A site made of helices and a neighbouring loop poses a mixed chemical problem: a binder must cover hydrophobic side chains while finding partners for the charges and backbone groups among them. Here the site belongs to a DUF1844 domain-containing protein from a Planctomycetota bacterium, and the binder is a nanobody. All structures and binding effects described here are computed predictions, not experimental findings.

Target sequence: MTETDTTTDFRLFAQKLALQGFYALGILEVPGAPKQEDPNLAAATMVIGDLMLLRDKTEGNLTDGESMTLDKFISDLQFQFLEVSKAQEGGTEESETP

Starting nanobody: EVQLVESGGGLVQPGGSLRLSCAASGFTISDYGMSWVRQAPGKGLEWIGRIDTDGSTNYNPSLESLVTISRDNSKNTLYLQMNSLRAEDTATYYCARVYELELLIGGYYIKDVWGQGTTVTVSS

Predicted starting complex, target first:
């Protein structure tokens, strides 16, 4: 069964983006287990930035539930970004505010 | 302080078996999902499997017939049993504590605490 049985939902779209961020951080566990890449903080920064842009461009046009979901995904990614950055202390991290 | 310490690695012959341990401190192992991951020399991380809080397990399909994950809650210790070992199973093996992301569609986990790893070498 393919994904076409599910209607488009803004929260699912936001989740797809957030998952890319968690994957870029190298911390997302995928059932069925493809190899996971090392952390890519630059890619994670871009995903966080994309979500923040989405939040800015949808301001005033989201339901309360949609807005809370988007805010939660941004906050969760920012938290994990900081945790991964700490673990890579002394690495080649480029300074980007997520 | 939350820590995970792997042990039990070493040299083993092809076709042999080995049991790795992961001792947890600073938290109760049965309250979390726990995973095993490995990294062969010069390669990326490869997920082995996870044991959930209810004791159910999920494995990498390519490794499912070779590995078994278990835990002993009285010792706060996670185990990885590996059988029929091959040269390609040479790697550093890590355990990790995991939790499930709160998402609209669930089933996605993050590894938030890692051990330092134990090295397994499969060689004659």
């Amino acid at each position: 069964m393919t994904e076409t049985d599910t209607t488009t939902d803004f929260r699912l779209f936001a989740q797809k983006l957030a998952l890319q961020g968690f994957y870029a951080l190298g911390i997302l566990e995928v059932p069925g287990a493809p190899k996971q890449e090392d952390p890519n903080l630059a890619a994670a920064t871009m995903v966080i930035g994309d979500l923040m842009l989405l939040r800015d461009k949808t301001e005033g046009n989201l339901t309360d539930g949609e807005s809370m979901t988007l805010d939660k995904f941004i906050s969760d990614l920012q938290f994990q970004f900081l945790e991964v950055s700490k673990a890579q202390e002394g690495g080649t991290e480029e300074s980007e505010t997520p | 302080e939350v820590q995970l310490v792997e042990s039990g690695g070493g040299l083993v012959q092809p076709g042999g078996s080995l049991r790795l341990s992961c001792a947890a401190s600073g938290f109760t192992i049965s309250d979390y999902g726990m995973s095993w991951v490995r990294q062969a020399p010069g390669k990326g991380l490869e997920w082995i499997g996870r044991i959930d809080t209810d004791g159910s397990t999920n494995y990498n399909p390519s490794l499912e017939s070779l590995v078994t994950i278990s835990r002993d809650n009285s010792k706060n210790t996670l185990y990885l049993q590996m059988n029929s070992l091959r040269a390609e199973d040479t790697a550093t093996y890590y355990c990790a504590r995991v939790y499930e992301l709160e998402l609209l569609i669930g089933g996605y986990y993050i590894k938030d605490v890692w051990g330092q790893g134990t090295t397994v070498t499969v060689s004659s």

Numbering runs sequentially along each chain and follows no antibody scheme. Mutations are always in the nanobody, and each variant is compared with its parent, the best design so far.

## Positions 50 and 105

With lysine in place of Arg50 and leucine in place of Ile105, the variant ranks far worse. In the parent, Arg50 of CDR2 forms a salt bridge with target Glu29, while Ile105 of CDR3 rests against target Leu12. The variant cannot be placed reliably, so neither conservative mutation can be singled out.

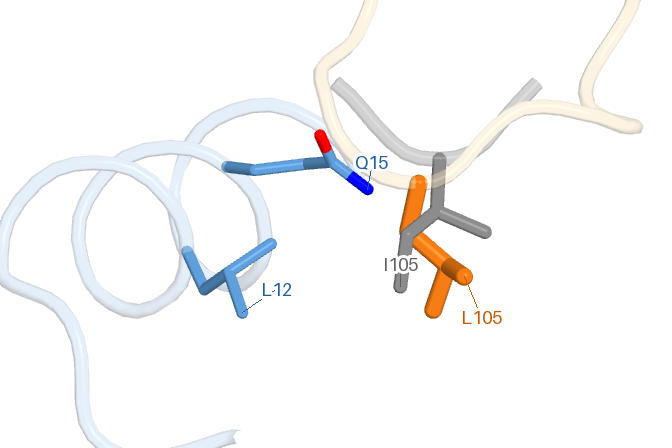
Leucine (orange) in place of Ile105 (gray), with target Leu12 and Gln15 in blue. Only one of the repeated predictions is pictured each time, with dashes for its possible hydrogen bonds; some don't hold up in repeat predictions, and the text doesn't count them.

## Position 98

Alanine in place of Val98 greatly increases predicted affinity, and this variant becomes the parent. Both residues only graze target Glu29, so direct contacts do not explain the gain. A smaller side chain at the base of CDR3 may let that loop settle more favorably.

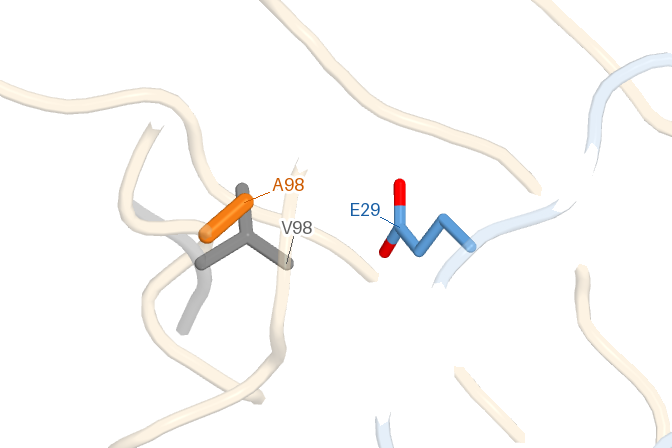
Alanine in place of Val98, near target Glu29.

## Position 102

Aspartate in place of Glu102 leaves the ranking about level, and the parent stays. The shorter CDR3 side chain still touches target Lys72 but loses the salt bridge to it, suggesting that this ion pair contributes little in this setting.

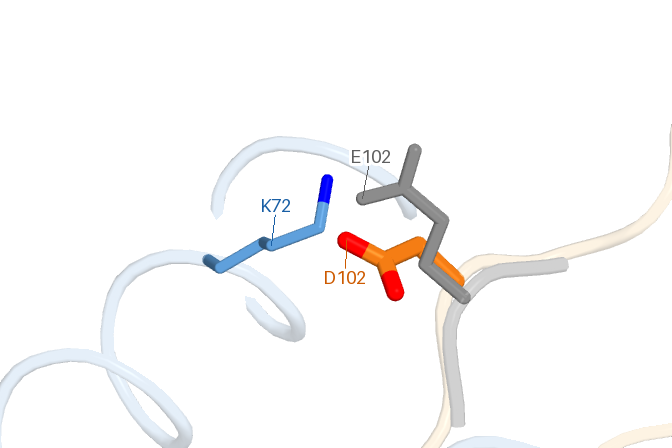
Aspartate in place of Glu102, beside target Lys72.

## Positions 58, 105 and 111

Lysine in place of Asn58, leucine in place of Ile105 and methionine in place of Lys111 together rank far worse. Position 58 has no stable contact either way, and Leu105 preserves the isoleucine's contacts. In CDR3, Met111 keeps the backbone pairing with target Ile27 but lacks lysine's other hydrogen bonds, to target Ile27 and Gln36. The nanobody shifts, and its framework residues Trp47 and Asn60 leave target Pro34.

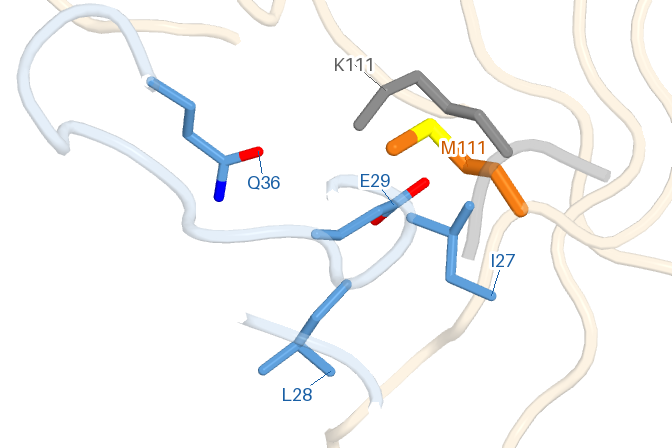
Methionine in place of Lys111, with target Ile27, Glu29 and Gln36.

## Positions 105, 108 and 109

Predicted affinity decreases sharply with phenylalanine in place of Ile105, glycine in place of Tyr108 and histidine in place of Tyr109. In the parent's CDR3, Tyr108 covers target Leu19 and Leu28, and Tyr109 pairs its backbone with target Glu29. No dependable complex emerges. Losing the ring at 108 is one plausible cause among several.

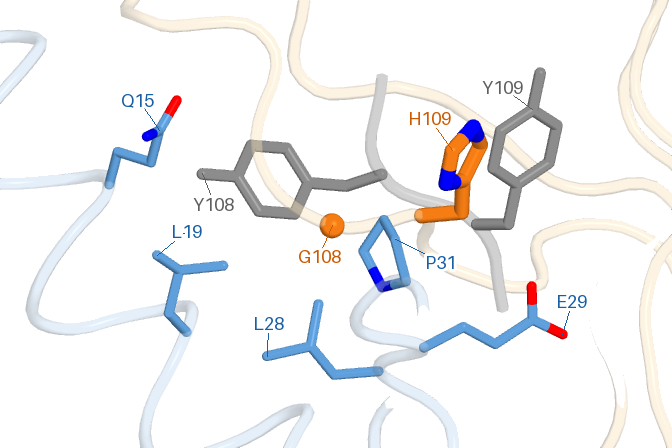
Histidine in place of Tyr109 and glycine in place of Tyr108, near target Leu19, Leu28 and Glu29.

## Position 110

Glycine in place of Ile110 ranks far worse. This CDR3 isoleucine sits among target Phe22, Ile27, Leu28 and Gln80, and without it the binding geometry becomes uncertain. Glycine probably leaves a largely hydrophobic patch unfilled and may also loosen the loop.

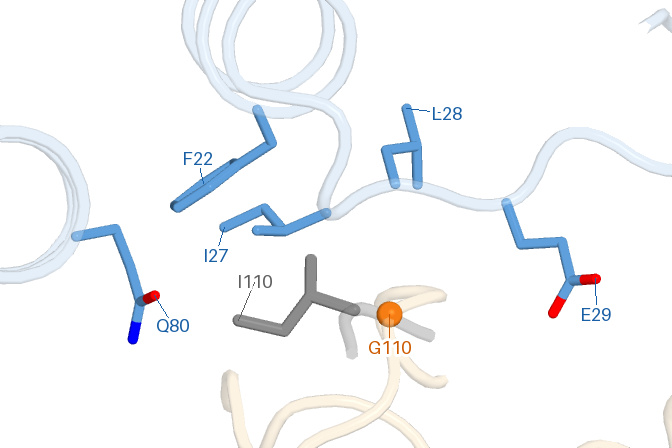
Glycine in place of Ile110, among target Phe22, Ile27, Leu28 and Gln80.

## Positions 98, 105 and 107

Serine in place of Ala98, glycine in place of Ile105 and threonine in place of Gly107 bring a large decrease in predicted affinity. Of the original residues, only Ile105 engages the target appreciably, touching Leu12 and hydrogen bonding through its backbone to Gln15. Lost hydrophobic cover could matter, but there is no trustworthy structure to confirm it.

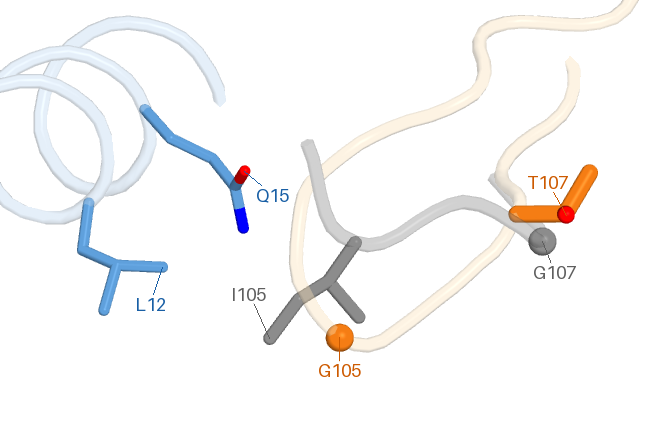
Glycine in place of Ile105 and threonine in place of Gly107, with target Leu12 and Gln15.

## Positions 50 and 104

The variant with glycine in place of Arg50 and phenylalanine in place of Leu104 ranks much worse. Glycine cannot supply the salt bridge to target Glu29, and phenylalanine may be too bulky where leucine meets target Arg11 and Leu12. The complex is poorly defined, and either mutation could be responsible.

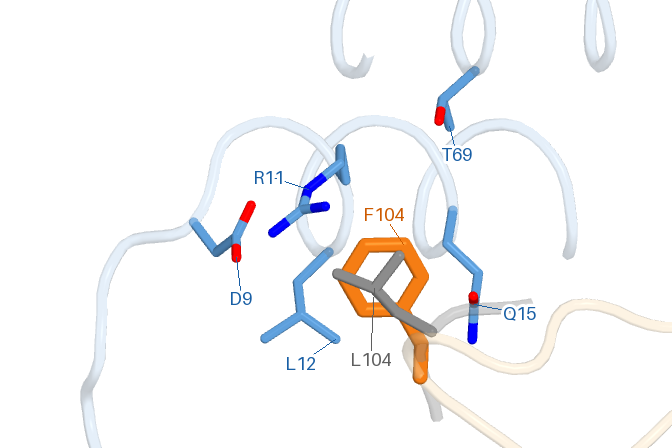
Phenylalanine in place of Leu104, near target Arg11, Leu12 and Gln15.

## Positions 107 and 111

With threonine in place of Gly107 and methionine in place of Lys111, predicted affinity decreases steeply. Neither residue at 107 holds a lasting contact, while Met111 again gives up lysine's additional hydrogen bonds to the target loop. The nanobody moves, parting Glu102 from target Lys72 and Leu103 from target Phe73. Suspicion falls on methionine, though neither variant carrying it tests it alone.

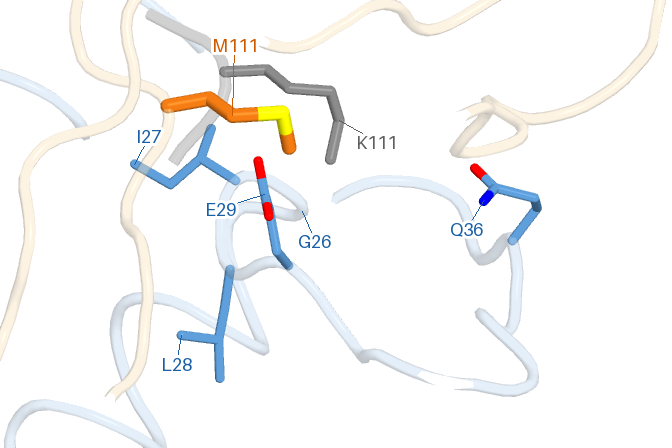
Methionine in place of Lys111, beside target Gly26 to Glu29 and Gln36.

## Positions 103, 108 and 110

Asparagine in place of Leu103, isoleucine in place of Tyr108 and tryptophan in place of Ile110 rank far worse. The original trio covers a hydrophobic surface that includes target Leu19, Phe22, Leu28 and Phe73. Changing polarity, shape and bulk at once plausibly spoils that fit, although the variant's placement is too uncertain to show how.

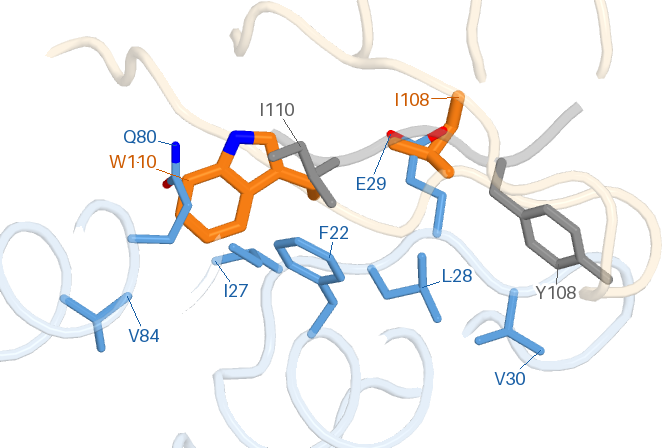
Tryptophan in place of Ile110 and isoleucine in place of Tyr108, overlaid on the parent's pose near target Phe22, Ile27 and Leu28.

## Positions 29 and 104

Predicted affinity increases with phenylalanine in place of Ile29 and isoleucine in place of Leu104, and both are carried forward. Nanobody position 29, in CDR1, makes no persistent target contact before or after. Ile104 retains the packing against target Arg11 and Leu12 and the backbone hydrogen bond to target Gln15. These unchanged contacts leave the gain unexplained.

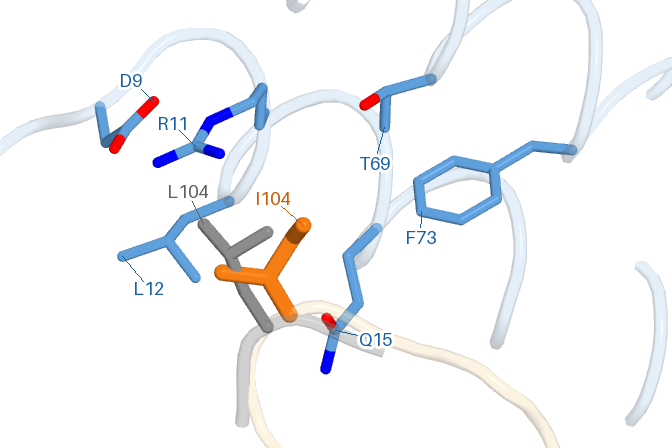
Isoleucine in place of Leu104, with target Arg11, Leu12 and Gln15.

## Position 111

Leucine in place of Lys111 ranks far worse. Backbone pairing with target Ile27 survives, but the contact with target Glu29 and the hydrogen bond to target Gln36 disappear. The nanobody shifts, gaining contacts with target Glu29 and Gly32 through other residues while losing its hold on target Pro34. This single mutation suggests that lysine's long, charged side chain helps align the target loop.

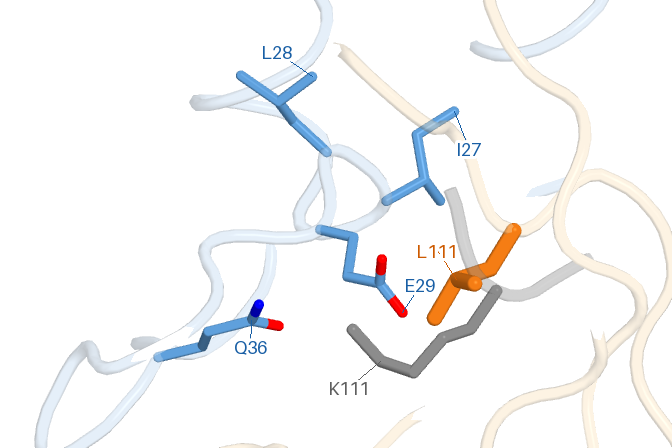
Leucine in place of Lys111, near target Ile27, Glu29 and Gln36.

## Positions 98, 108 and 110

Combining valine in place of Ala98, leucine in place of Tyr108 and tyrosine in place of Ile110 greatly decreases predicted affinity. No convincing arrangement is found. Valine undoes an earlier gain, and the other mutations may further disturb packing around target Leu19 and Phe22.

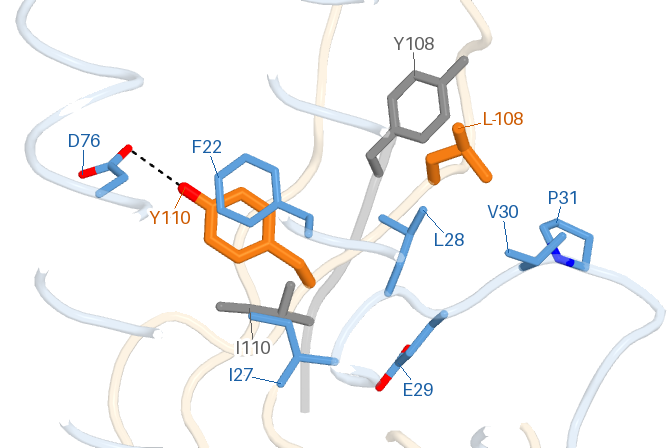
Tyrosine in place of Ile110 and leucine in place of Tyr108, near target Phe22, Ile27 and Leu28.

## Position 58

With lysine in place of Asn58, predicted affinity is essentially unchanged, and the parent is kept. This CDR2 lysine lies against target Pro31, which asparagine only brushes, so an added contact need not bring a gain.

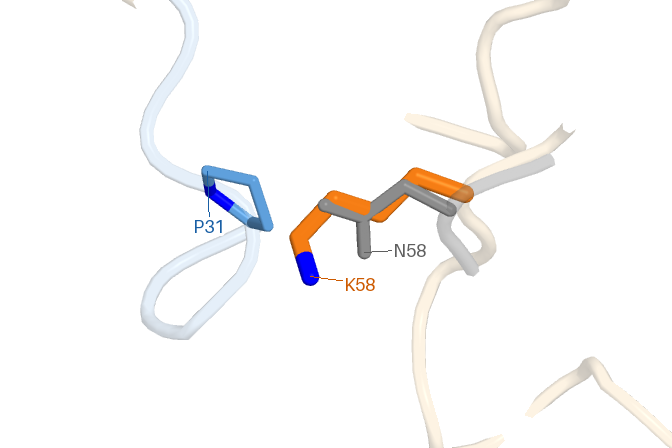
Lysine in place of Asn58, beside target Pro31.

## Position 103

Glutamate in place of Leu103 ranks worse. Leucine nestles against target Gln15, Leu19 and Phe73, whereas glutamate finds no stable partner, probably because burying a carboxylate there is costly. The neighbouring Glu102 also loses its salt bridge to target Lys72.

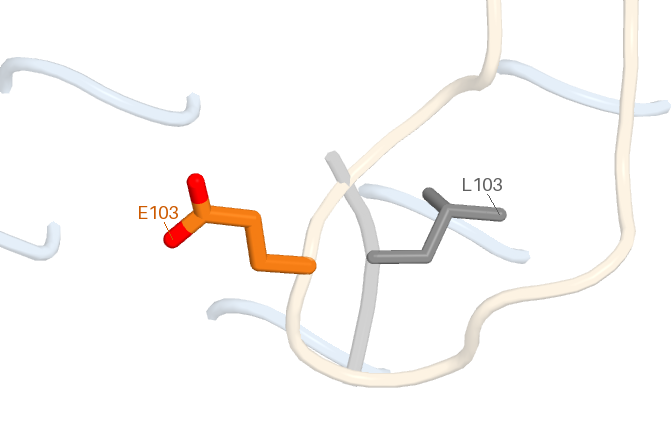
Glutamate in place of Leu103, with the parent overlaid on the variant's pose and no target residue near enough to draw.

## Positions 52, 99 and 102

Asparagine in place of Asp52, arginine in place of Tyr99 and aspartate in place of Glu102 rank better, giving a new parent. In CDR3, Arg99 forms a salt bridge with target Asp76, where the parent's tyrosine has no firm contact. Asp102 this time makes both a salt bridge and a backbone hydrogen bond to target Lys72, while position 52 remains without a regular partner. The new ion pair is a plausible contributor, but it is not tested alone.

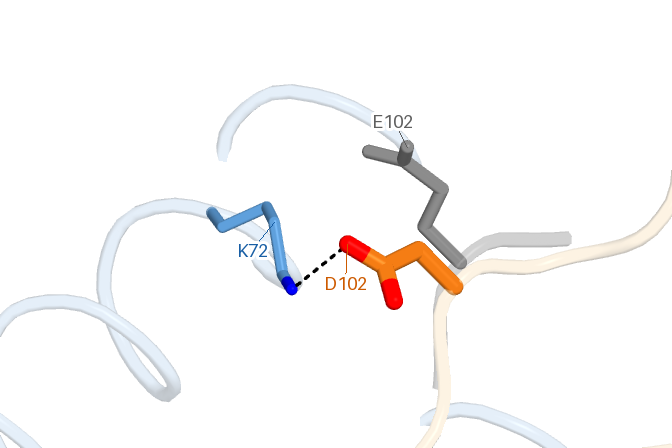
Aspartate in place of Glu102, with target Lys72.

## Positions 99, 102 and 105

Predicted affinity decreases with glutamine in place of Arg99, glutamate in place of Asp102 and arginine in place of Ile105. The salt bridges to target Asp76 and Lys72 both vanish, while Arg105 maintains the contacts with target Leu12 and Gln15. Lost charge pairing is the likelier explanation, though a cost at 105 cannot be excluded.

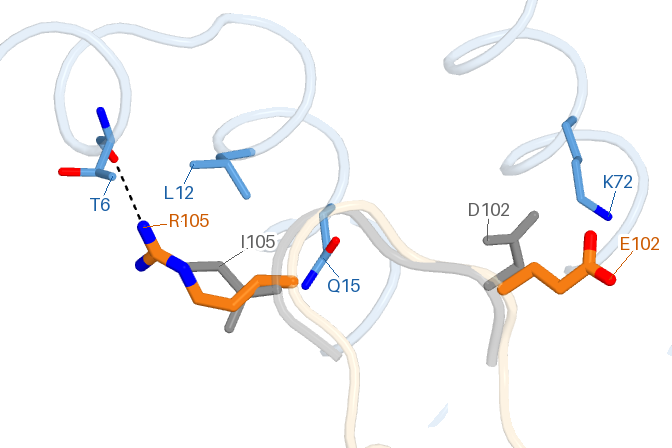
Arginine in place of Ile105 and glutamate in place of Asp102, with target Leu12, Gln15 and Lys72.

## Positions 101, 103 and 108

A variant carrying tryptophan in place of Leu101, valine in place of Leu103 and asparagine in place of Tyr108 ranks far worse. In the parent, Leu101 touches target Phe22, and the other two share target Leu19. Disrupted hydrophobic packing is a reasonable inference, but no reliable complex is available to check it.

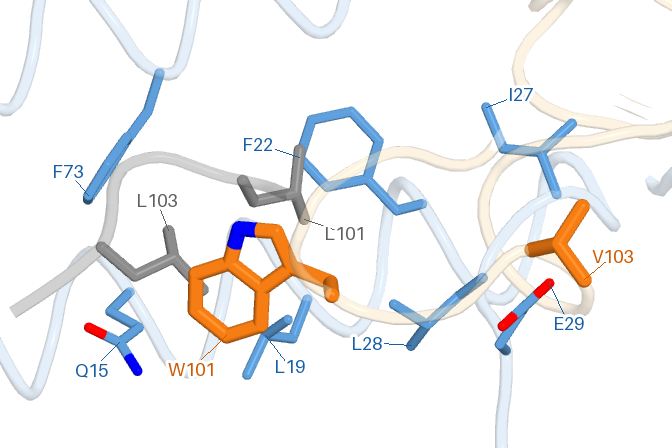
Tryptophan in place of Leu101 and valine in place of Leu103, overlaid on the parent's pose near target Leu19, Phe22 and Phe73.

## What the target asks of a binder

The best design carries Phe29, Asn52, Ala98, Arg99, Asp102 and Ile104. It ranks far better than the starting nanobody, and its interface is predicted with confidence.

Final sequence: EVQLVESGGGLVQPGGSLRLSCAASGFTFSDYGMSWVRQAPGKGLEWIGRINTDGSTNYNPSLESLVTISRDNSKNTLYLQMNSLRAEDTATYYCARARELDLIIGGYYIKDVWGQGTTVTVSS

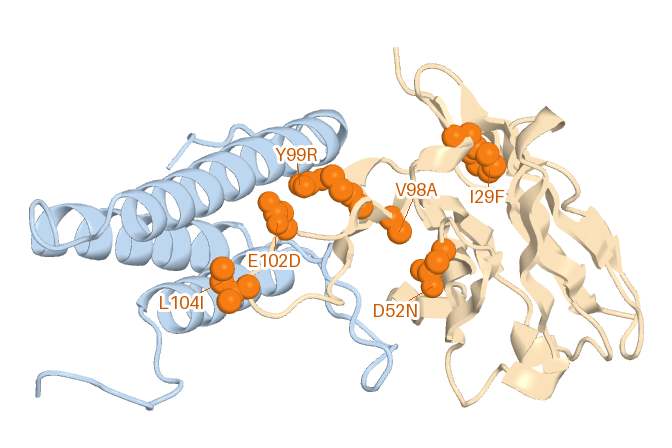
The final complex, with the target pale blue, the nanobody pale orange and the mutated side chains as orange spheres.

The predictions favor a hydrophobic CDR3 face: aliphatic residues at 101, 103, 104, 105 and 110, with tyrosine at 108, covering target Leu12, Leu19, Phe22, Leu28 and Phe73. Along the target loop, they favor keeping Lys111, the backbone pairing at 109 and 111, and Arg50 opposite target Glu29, although positions 50, 108 and 109 are only changed alongside others. Alanine at 98 gives the clearest individual gain, while arginine at 99, facing target Asp76, is favored as part of a combination. The predictions argue most directly against valine at 98, an acid at 103, removal of the side chain at 110 and a hydrophobic replacement for Lys111.